Engineer: The target is a DUF5659 domain-containing protein from Blautia: MQKKFQKAGLIKMNDLKLNKELYKYEDIILVTKVFSHLALIEVEEDNNYWKCRFKNCRYNTEQTELEFENYLIDYINSKGRKNDHL

The starting binder is a nanobody, numbered sequentially along its chain: QVQLVESGGGLVQAGGSLTLSCVASGRTSDIIEMGWFRQAPGKEREFVAAIRVGFRLTNYADSVKGRFTISRDDAKNTVYLQMNSLKPEETAVYYCAAIGAENFGDWDEDYGYWGQGTQVTVSS

The predicted pose of the binder on its target:
């Protein structure tokens, strides 16, 4: 089966960094739940960033990070822009 | 509670192409992943390809990368497997399979729903 790629979480080299001025913690946590069956995502606070470490990815880790950030951006834009345009 | 029905199998010459379809029905809103498996006579069932519903995330067995493409039409609850440059050793029954949301959050997710299979025969 395809599960053997999930062990790559032990060799994960970098975190996804999200600027605190652009992204809110509550939105990040909501999206981590949407992604819960794709990866274990640990969110740490840094001075300027939310650091998201992706572990046990079911699919390619770099692709999963891209999908996460795209989903987060789309989520933020859809709730803010649609409300602003009403 | 999910039913999967494959179609598109048949006889094709080596080097040829075939498109398999799998239509899901029933509680399809609970499907989180769909995939294709195959089983040749006397061999164990093997993974071919998978797609995560709602994301641009796909996986392929190494033996089919670059030749096979999985895709999904969300509105029709249908997954497709485009198979190009087919080889005789790819003769098998191809099964559609799905993972339901009942395994939500489970990293060792097993495919709980299976189709009846469609025969693909690749002749020399």
């Amino acid at each position: 089966m395809q599960k053997k790629f999930q062990k790559a979480g032990l060799i994960k080299m970098n975190d996804l960094k999200l600027n605190k001025e652009l992204y809110k913690y509550e939105d990040i946590i909501l999206v981590t739940k949407v992604f819960s069956h794709l990866a274990l995502i640990e969110v740490e606070e840094d001075n300027n960033y939310w650091k998201c470490r992706f572990k046990n990815c079911r699919y390619n880790t770099e692709q999963t990070e891209l999908e996460f950030e795209n989903y987060l951006i789309d989520y933020i834009n859809s709730k803010g822009r649609k409300n602003d345009h009403l | 509670q999910v039913q999967l029905v494959e179609s598109g199998g048949g006889l094709v010459q080596a080097g040829g192409s075939l498109t398999l379809s799998c239509v899901a029905s029933g509680r399809t809103s609970d499907i989180i992943e769909m995939g294709w498996f195959r089983q040749a006579p006397g061999k164990e069932r093997e993974f071919v390809a998978a797609i995560r519903v709602g994301f641009r995330l796909t996986n392929y067995a190494d033996s089919v990368k670059g030749r096979f493409t999985i895709s999904r039409d969300d509105a029709k609850n249908t997954v497709y497997l485009q198979m190009n440059s087919l080889k005789p050793e790819e003769t098998a029954v191809y099964y559609c399979a799905a993972i339901g949301a009942e395994n939500f959050g489970d990293w060792d997710e097993d495919y709980g729903y299976w189709g009846q299979g469609t025969q693909v025969t690749v002749s020399s």

Where do they meet?

Analyst: The target's site combines helical residues, including Phe35, His37, Leu38, Gln63, Glu67 and Tyr71, with loop residues such as Phe5, Arg58 and Tyr59. All structures and binding effects here are computed and would need checking by experiment.

Engineer: Suppose F55Y/L57V is introduced into CDR2. What happens to binding?

Analyst: It would probably weaken sharply. Binder Phe55 and Leu57 originally lie against target Leu38 and Glu67, among others, and the variant has no reliable pose. Either the added hydroxyl or the shorter branched side chain could spoil that fit.

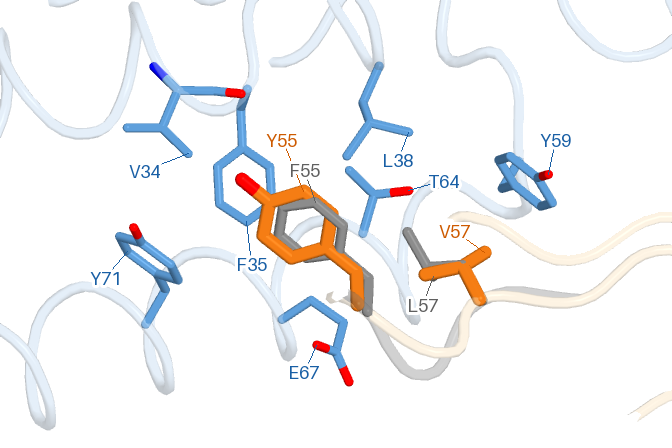
F55Y/L57V laid onto the earlier pose near target Phe35, Leu38 and Glu67, with old side chains gray, new ones orange and target residues blue. These views use one predicted model apiece and draw its polar contacts as dashes; the discussion ignores those that don't recur across predictions.

Engineer: Where does R52K, also in CDR2, land relative to the best design so far?

Analyst: Below it, by prediction. Binder Arg52 contacts target Leu38 and Tyr59, hydrogen-bonding to the latter through the backbone, but sits near the like-charged target Arg58. Lysine keeps that charge without the flat guanidinium group, and its placement is uncertain.

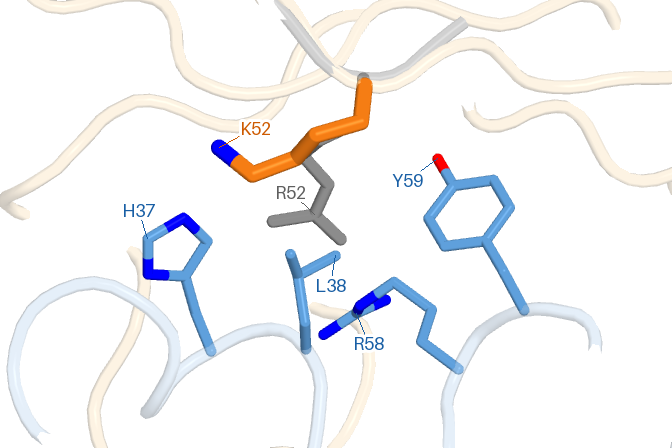
R52K near target Leu38, Arg58 and Tyr59.

Engineer: Does N59G/D108T improve binding, or is it a liability?

Analyst: It improves predicted binding, and both swaps carry forward. In CDR2, Asn59 rests on target Tyr59, whereas glycine only grazes it and target Phe5. In CDR3, Thr108 brushes target Arg58 where aspartate had no steady contact. Binder Trp107 loses its packing on target Ser36 and Leu38, so the gain may reflect easier seating.

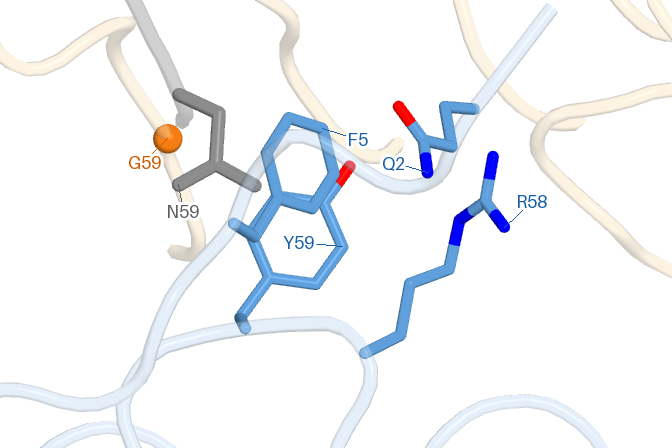
N59G near target Phe5, Arg58 and Tyr59.

Engineer: Is F104T, in CDR3, expected to enhance or reduce affinity?

Analyst: It is expected to enhance it, and it is kept. By now binder Phe104 has no steady partner. Threonine lightly touches target His37, and binder Glu33 gains packing on target Tyr59. Shedding an idle ring may let neighbouring residues settle.

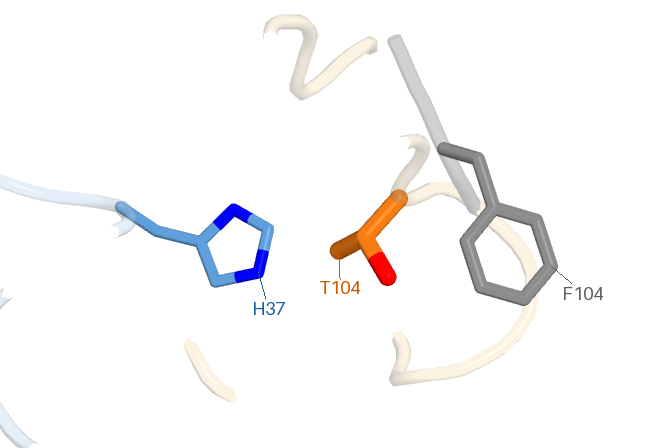
F104T beside target His37.

Engineer: How would you characterise the impact of A50V/T104I on the bound state?

Analyst: The modelled complex is strongly destabilised, with no clear pose. CDR2's Ala50 skims target Phe5 and Tyr59, and Thr104 skims target His37. Both swaps add hydrophobic bulk, perhaps where there is little room, but their effects can't be separated.

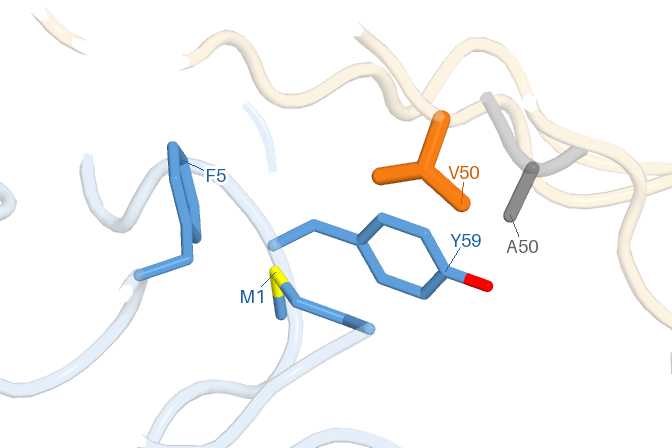
A50V near target Phe5 and Tyr59.

Engineer: What would R52L do to binding?

Analyst: It would likely weaken greatly. Leucine removes the charge near target Arg58, but no dependable pose replaces arginine's contacts with target Leu38 and Tyr59. Removing the charge is apparently not enough.

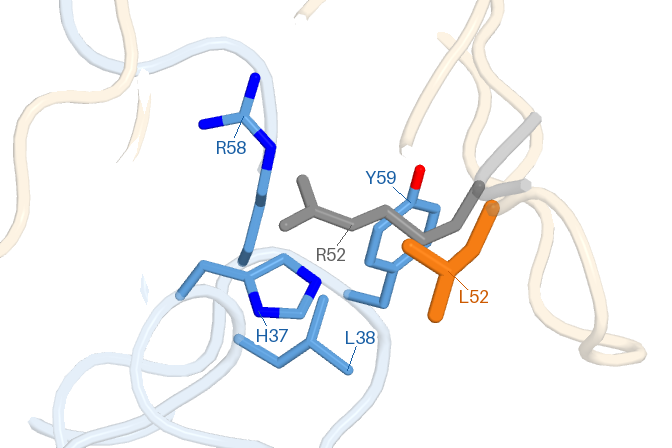
R52L near target Leu38, Arg58 and Tyr59.

Engineer: Where does I99F, in CDR3, land against the best design so far?

Analyst: Below it in the predictions. Binder Ile99 just reaches target Arg58, while phenylalanine finds no lasting contact. That small loss does not fully explain the decline.

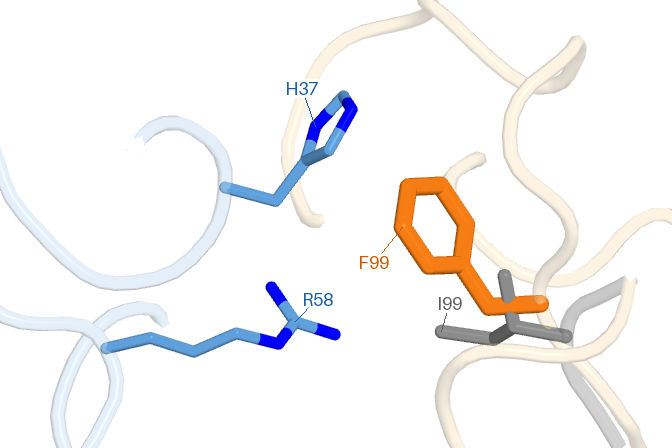
I99F near target His37 and Arg58.

Engineer: Is F55G a help or a liability?

Analyst: A serious predicted liability. The binder's Phe55 ring nestles against target Phe35, Leu38, Glu67 and Tyr71. Glycine leaves no credible pose, suggesting that this largely hydrophobic patch needs filling.

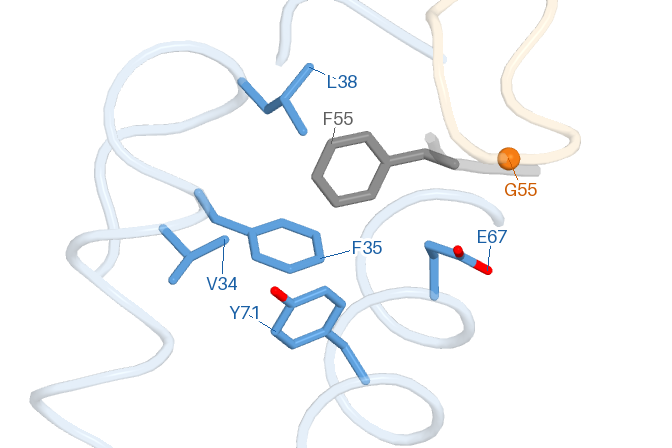
F55G laid onto the earlier pose, near target Phe35, Leu38, Glu67 and Tyr71.

Engineer: Should R52Y/Y111W raise or lower affinity?

Analyst: It is expected to lower it. Binder Tyr52 contacts target His37, Leu38 and Tyr59 but lacks the backbone hydrogen bond, while CDR3's Trp111 meets target Met1 as tyrosine did. Binder Ile32 and Trp107 gain packing, yet binder Arg56 loses its backbone hydrogen bond with target Glu67, and binder Glu109 its salt bridge with target Arg58. The added packing seemingly fails to repay those polar losses.

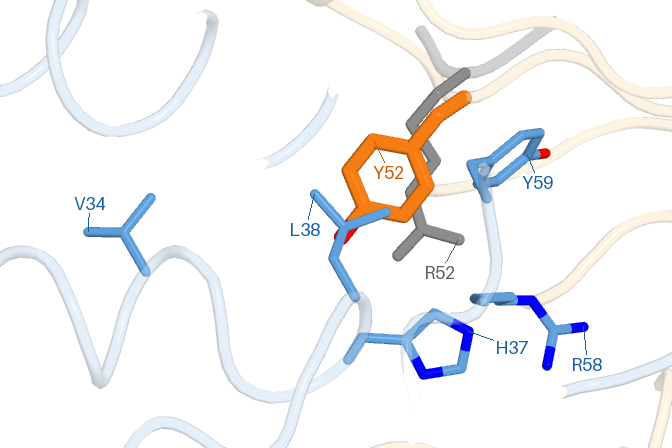
R52Y near target His37, Leu38 and Tyr59.

Engineer: How does G59V affect the bound state?

Analyst: It is predicted to destabilise it severely, leaving the pose unresolved. Binder Gly59 sits at the edge of target Phe5 and Tyr59, and a branched side chain probably crowds those rings.

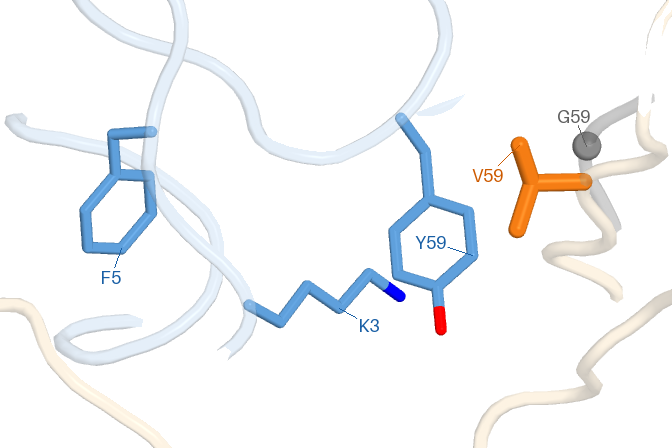
G59V near target Phe5 and Tyr59.

Engineer: Suppose R52A goes in. What happens?

Analyst: Binding would likely improve, and this becomes the best design so far. Binder Ala52 gives up target Leu38 but keeps the packing and backbone hydrogen bond with target Tyr59, without a charge near target Arg58. The pose shifts: binder Ile32 and Phe55 gain target His37, and binder Trp107 gains target Arg58. Binder Glu33 loses its packing on Tyr59, and binder Glu109 its salt bridge. Since lysine and leucine fare badly, being both small and neutral seems to matter.

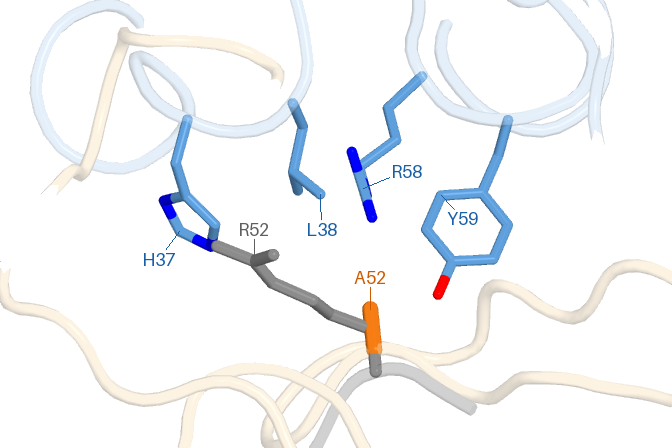
R52A near target His37, Leu38, Arg58 and Tyr59.

Engineer: Where does E33A, in CDR1, land?

Analyst: Far below the best design so far, as modelled. Binder Glu33 forms a salt bridge with target Arg58 and a hydrogen bond with target Tyr59. Alanine can make neither, and no trustworthy pose emerges, so the carboxylate looks like an anchor.

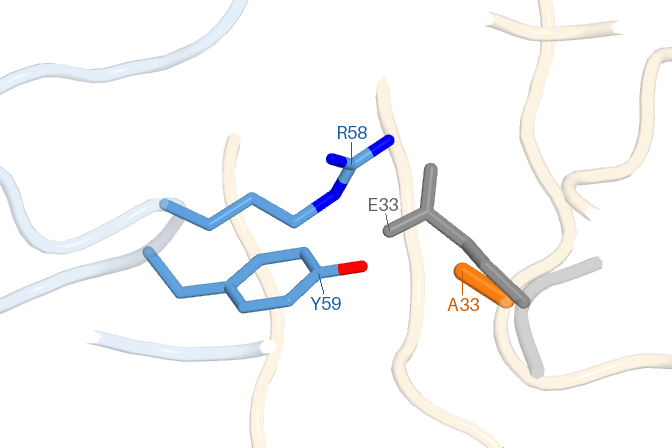
E33A near target Arg58 and Tyr59.

Engineer: Does T58P, in CDR2, help or hurt?

Analyst: It is predicted to hurt badly, with no settled pose. Binder Thr58 only brushes target Tyr59 and Gln63, so lost contacts explain little. Proline removes a backbone NH and may distort the strand beside binder Leu57.

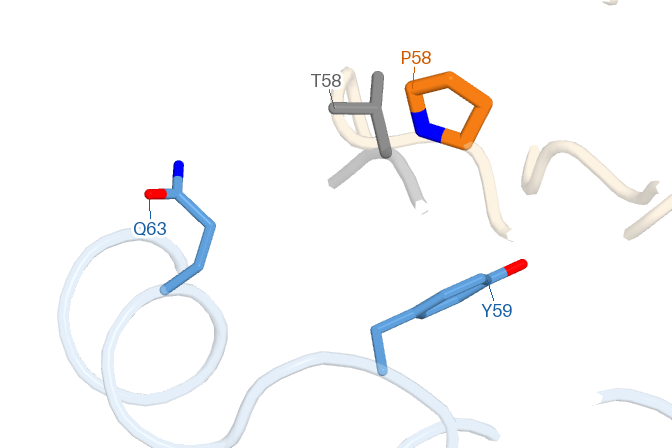
T58P near target Tyr59 and Gln63.

Engineer: Is A52F/G59N expected to be affinity-enhancing or affinity-reducing?

Analyst: Strongly reducing, in the computed result. Binder Ala52 and Gly59 both border target Tyr59, and enlarging them together leaves no convincing pose. Crowding is plausible, though neither swap can be blamed alone.

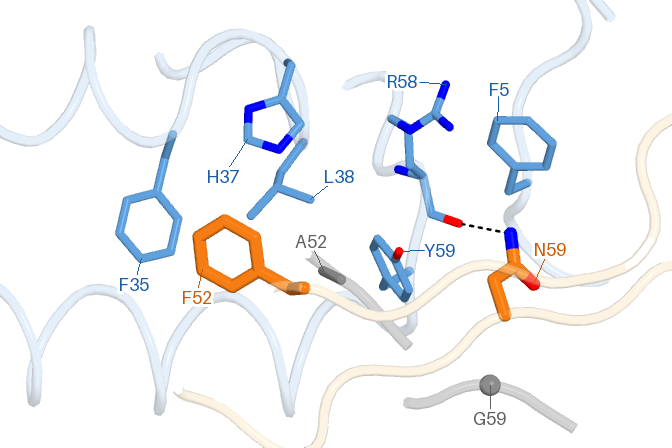
A52F/G59N near target Phe5, Leu38, Arg58 and Tyr59.

Engineer: What is the impact of I51P, in CDR2, on the bound state?

Analyst: The modelled bound state is greatly destabilised. Binder Ile51 grazes target Tyr59, whereas proline has no steady contact and the binder adopts a different pose. It may disturb the backbone that presents neighbouring Ala52.

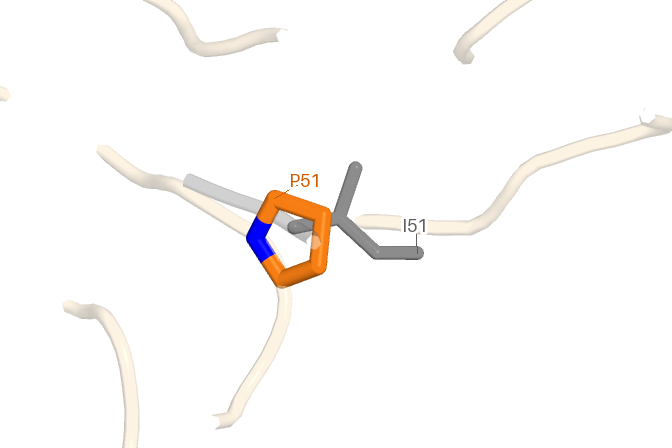
I51P with the old binder laid onto the new pose, where no target residue is close enough to be drawn.

Engineer: Suppose CDR1 takes I32V/E33Y. What happens to binding?

Analyst: It would probably weaken drastically, and the pose becomes uncertain. Valine shortens the side chain resting on target His37, and tyrosine cannot form the salt bridge with target Arg58. Given E33A, the lost carboxylate is the likelier cause.

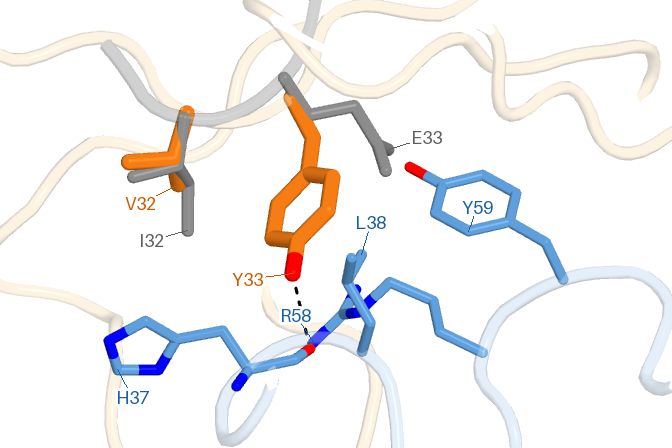
I32V/E33Y near target His37, Arg58 and Tyr59.

Engineer: Where does I32T land?

Analyst: On par in the predictions, so Ile32 stays. Threonine keeps only a light touch on target His37, while binder Glu33 regains packing on target Tyr59. The contact with His37 appears fairly forgiving.

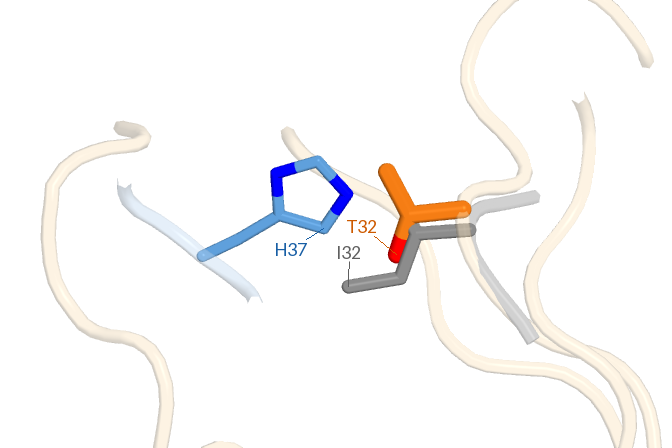
I32T beside target His37.

Engineer: Does reverting with T108D improve binding, or is it a liability?

Analyst: Neither; it is predicted to be neutral, and Thr108 stays. Neither residue holds a steady target contact here. That hints that N59G drove the earlier paired gain, although the surrounding design has since changed.

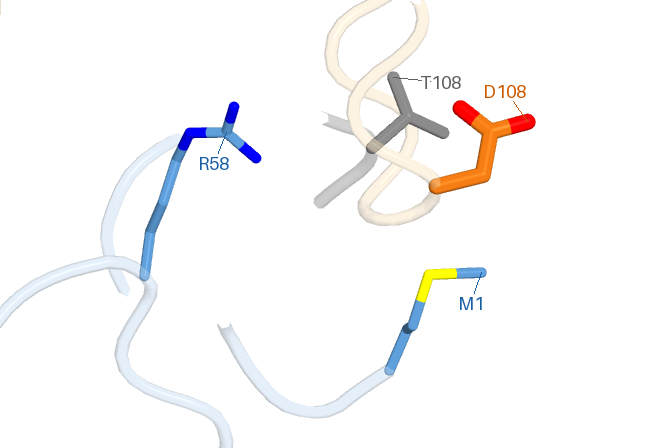
T108D near target Met1 and Arg58.

Engineer: Which design is best overall?

Analyst: The one carrying R52A/N59G/F104T/D108T. Its predicted binding is far better than the starting binder's, with moderate confidence in the interface.

Its sequence is: QVQLVESGGGLVQAGGSLTLSCVASGRTSDIIEMGWFRQAPGKEREFVAAIAVGFRLTGYADSVKGRFTISRDDAKNTVYLQMNSLKPEETAVYYCAAIGAENTGDWTEDYGYWGQGTQVTVSS

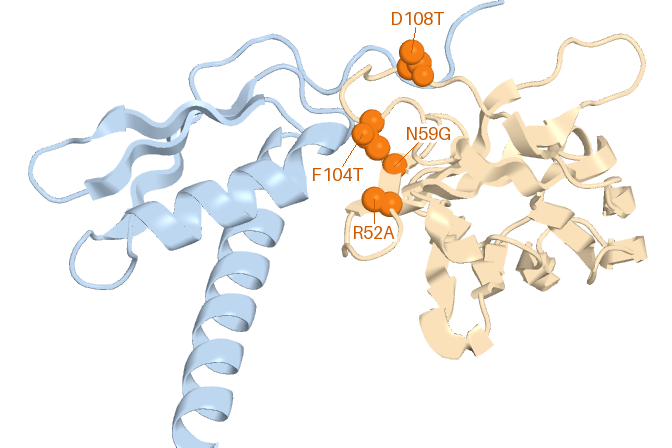
The whole final complex, with the target pale blue, the binder pale orange and side chains that differ from the start as orange spheres.

Engineer: What does this target want from a binder?

Analyst: The predictions favor a carboxylate at binder position 33, pairing with target Arg58 and Tyr59, and phenylalanine at 55, filling the helical patch around target Phe35, Leu38 and Tyr71. Binder Leu57 packs alongside, binder Arg56 forms a salt bridge with target Glu67, binder Phe47 and Ala50 meet target Phe5, and binder Trp107 lies on target Arg58, though none of these is varied alone.

Around target Tyr59, they favor small binder residues, alanine at 52 and glycine at 59. Threonine is preferred to phenylalanine at binder position 104, while 32 and 108 show some tolerance. Avoid bulk at 52 and 59, phenylalanine at 99, proline at 51 or 58, and stripping away Glu33 or Phe55.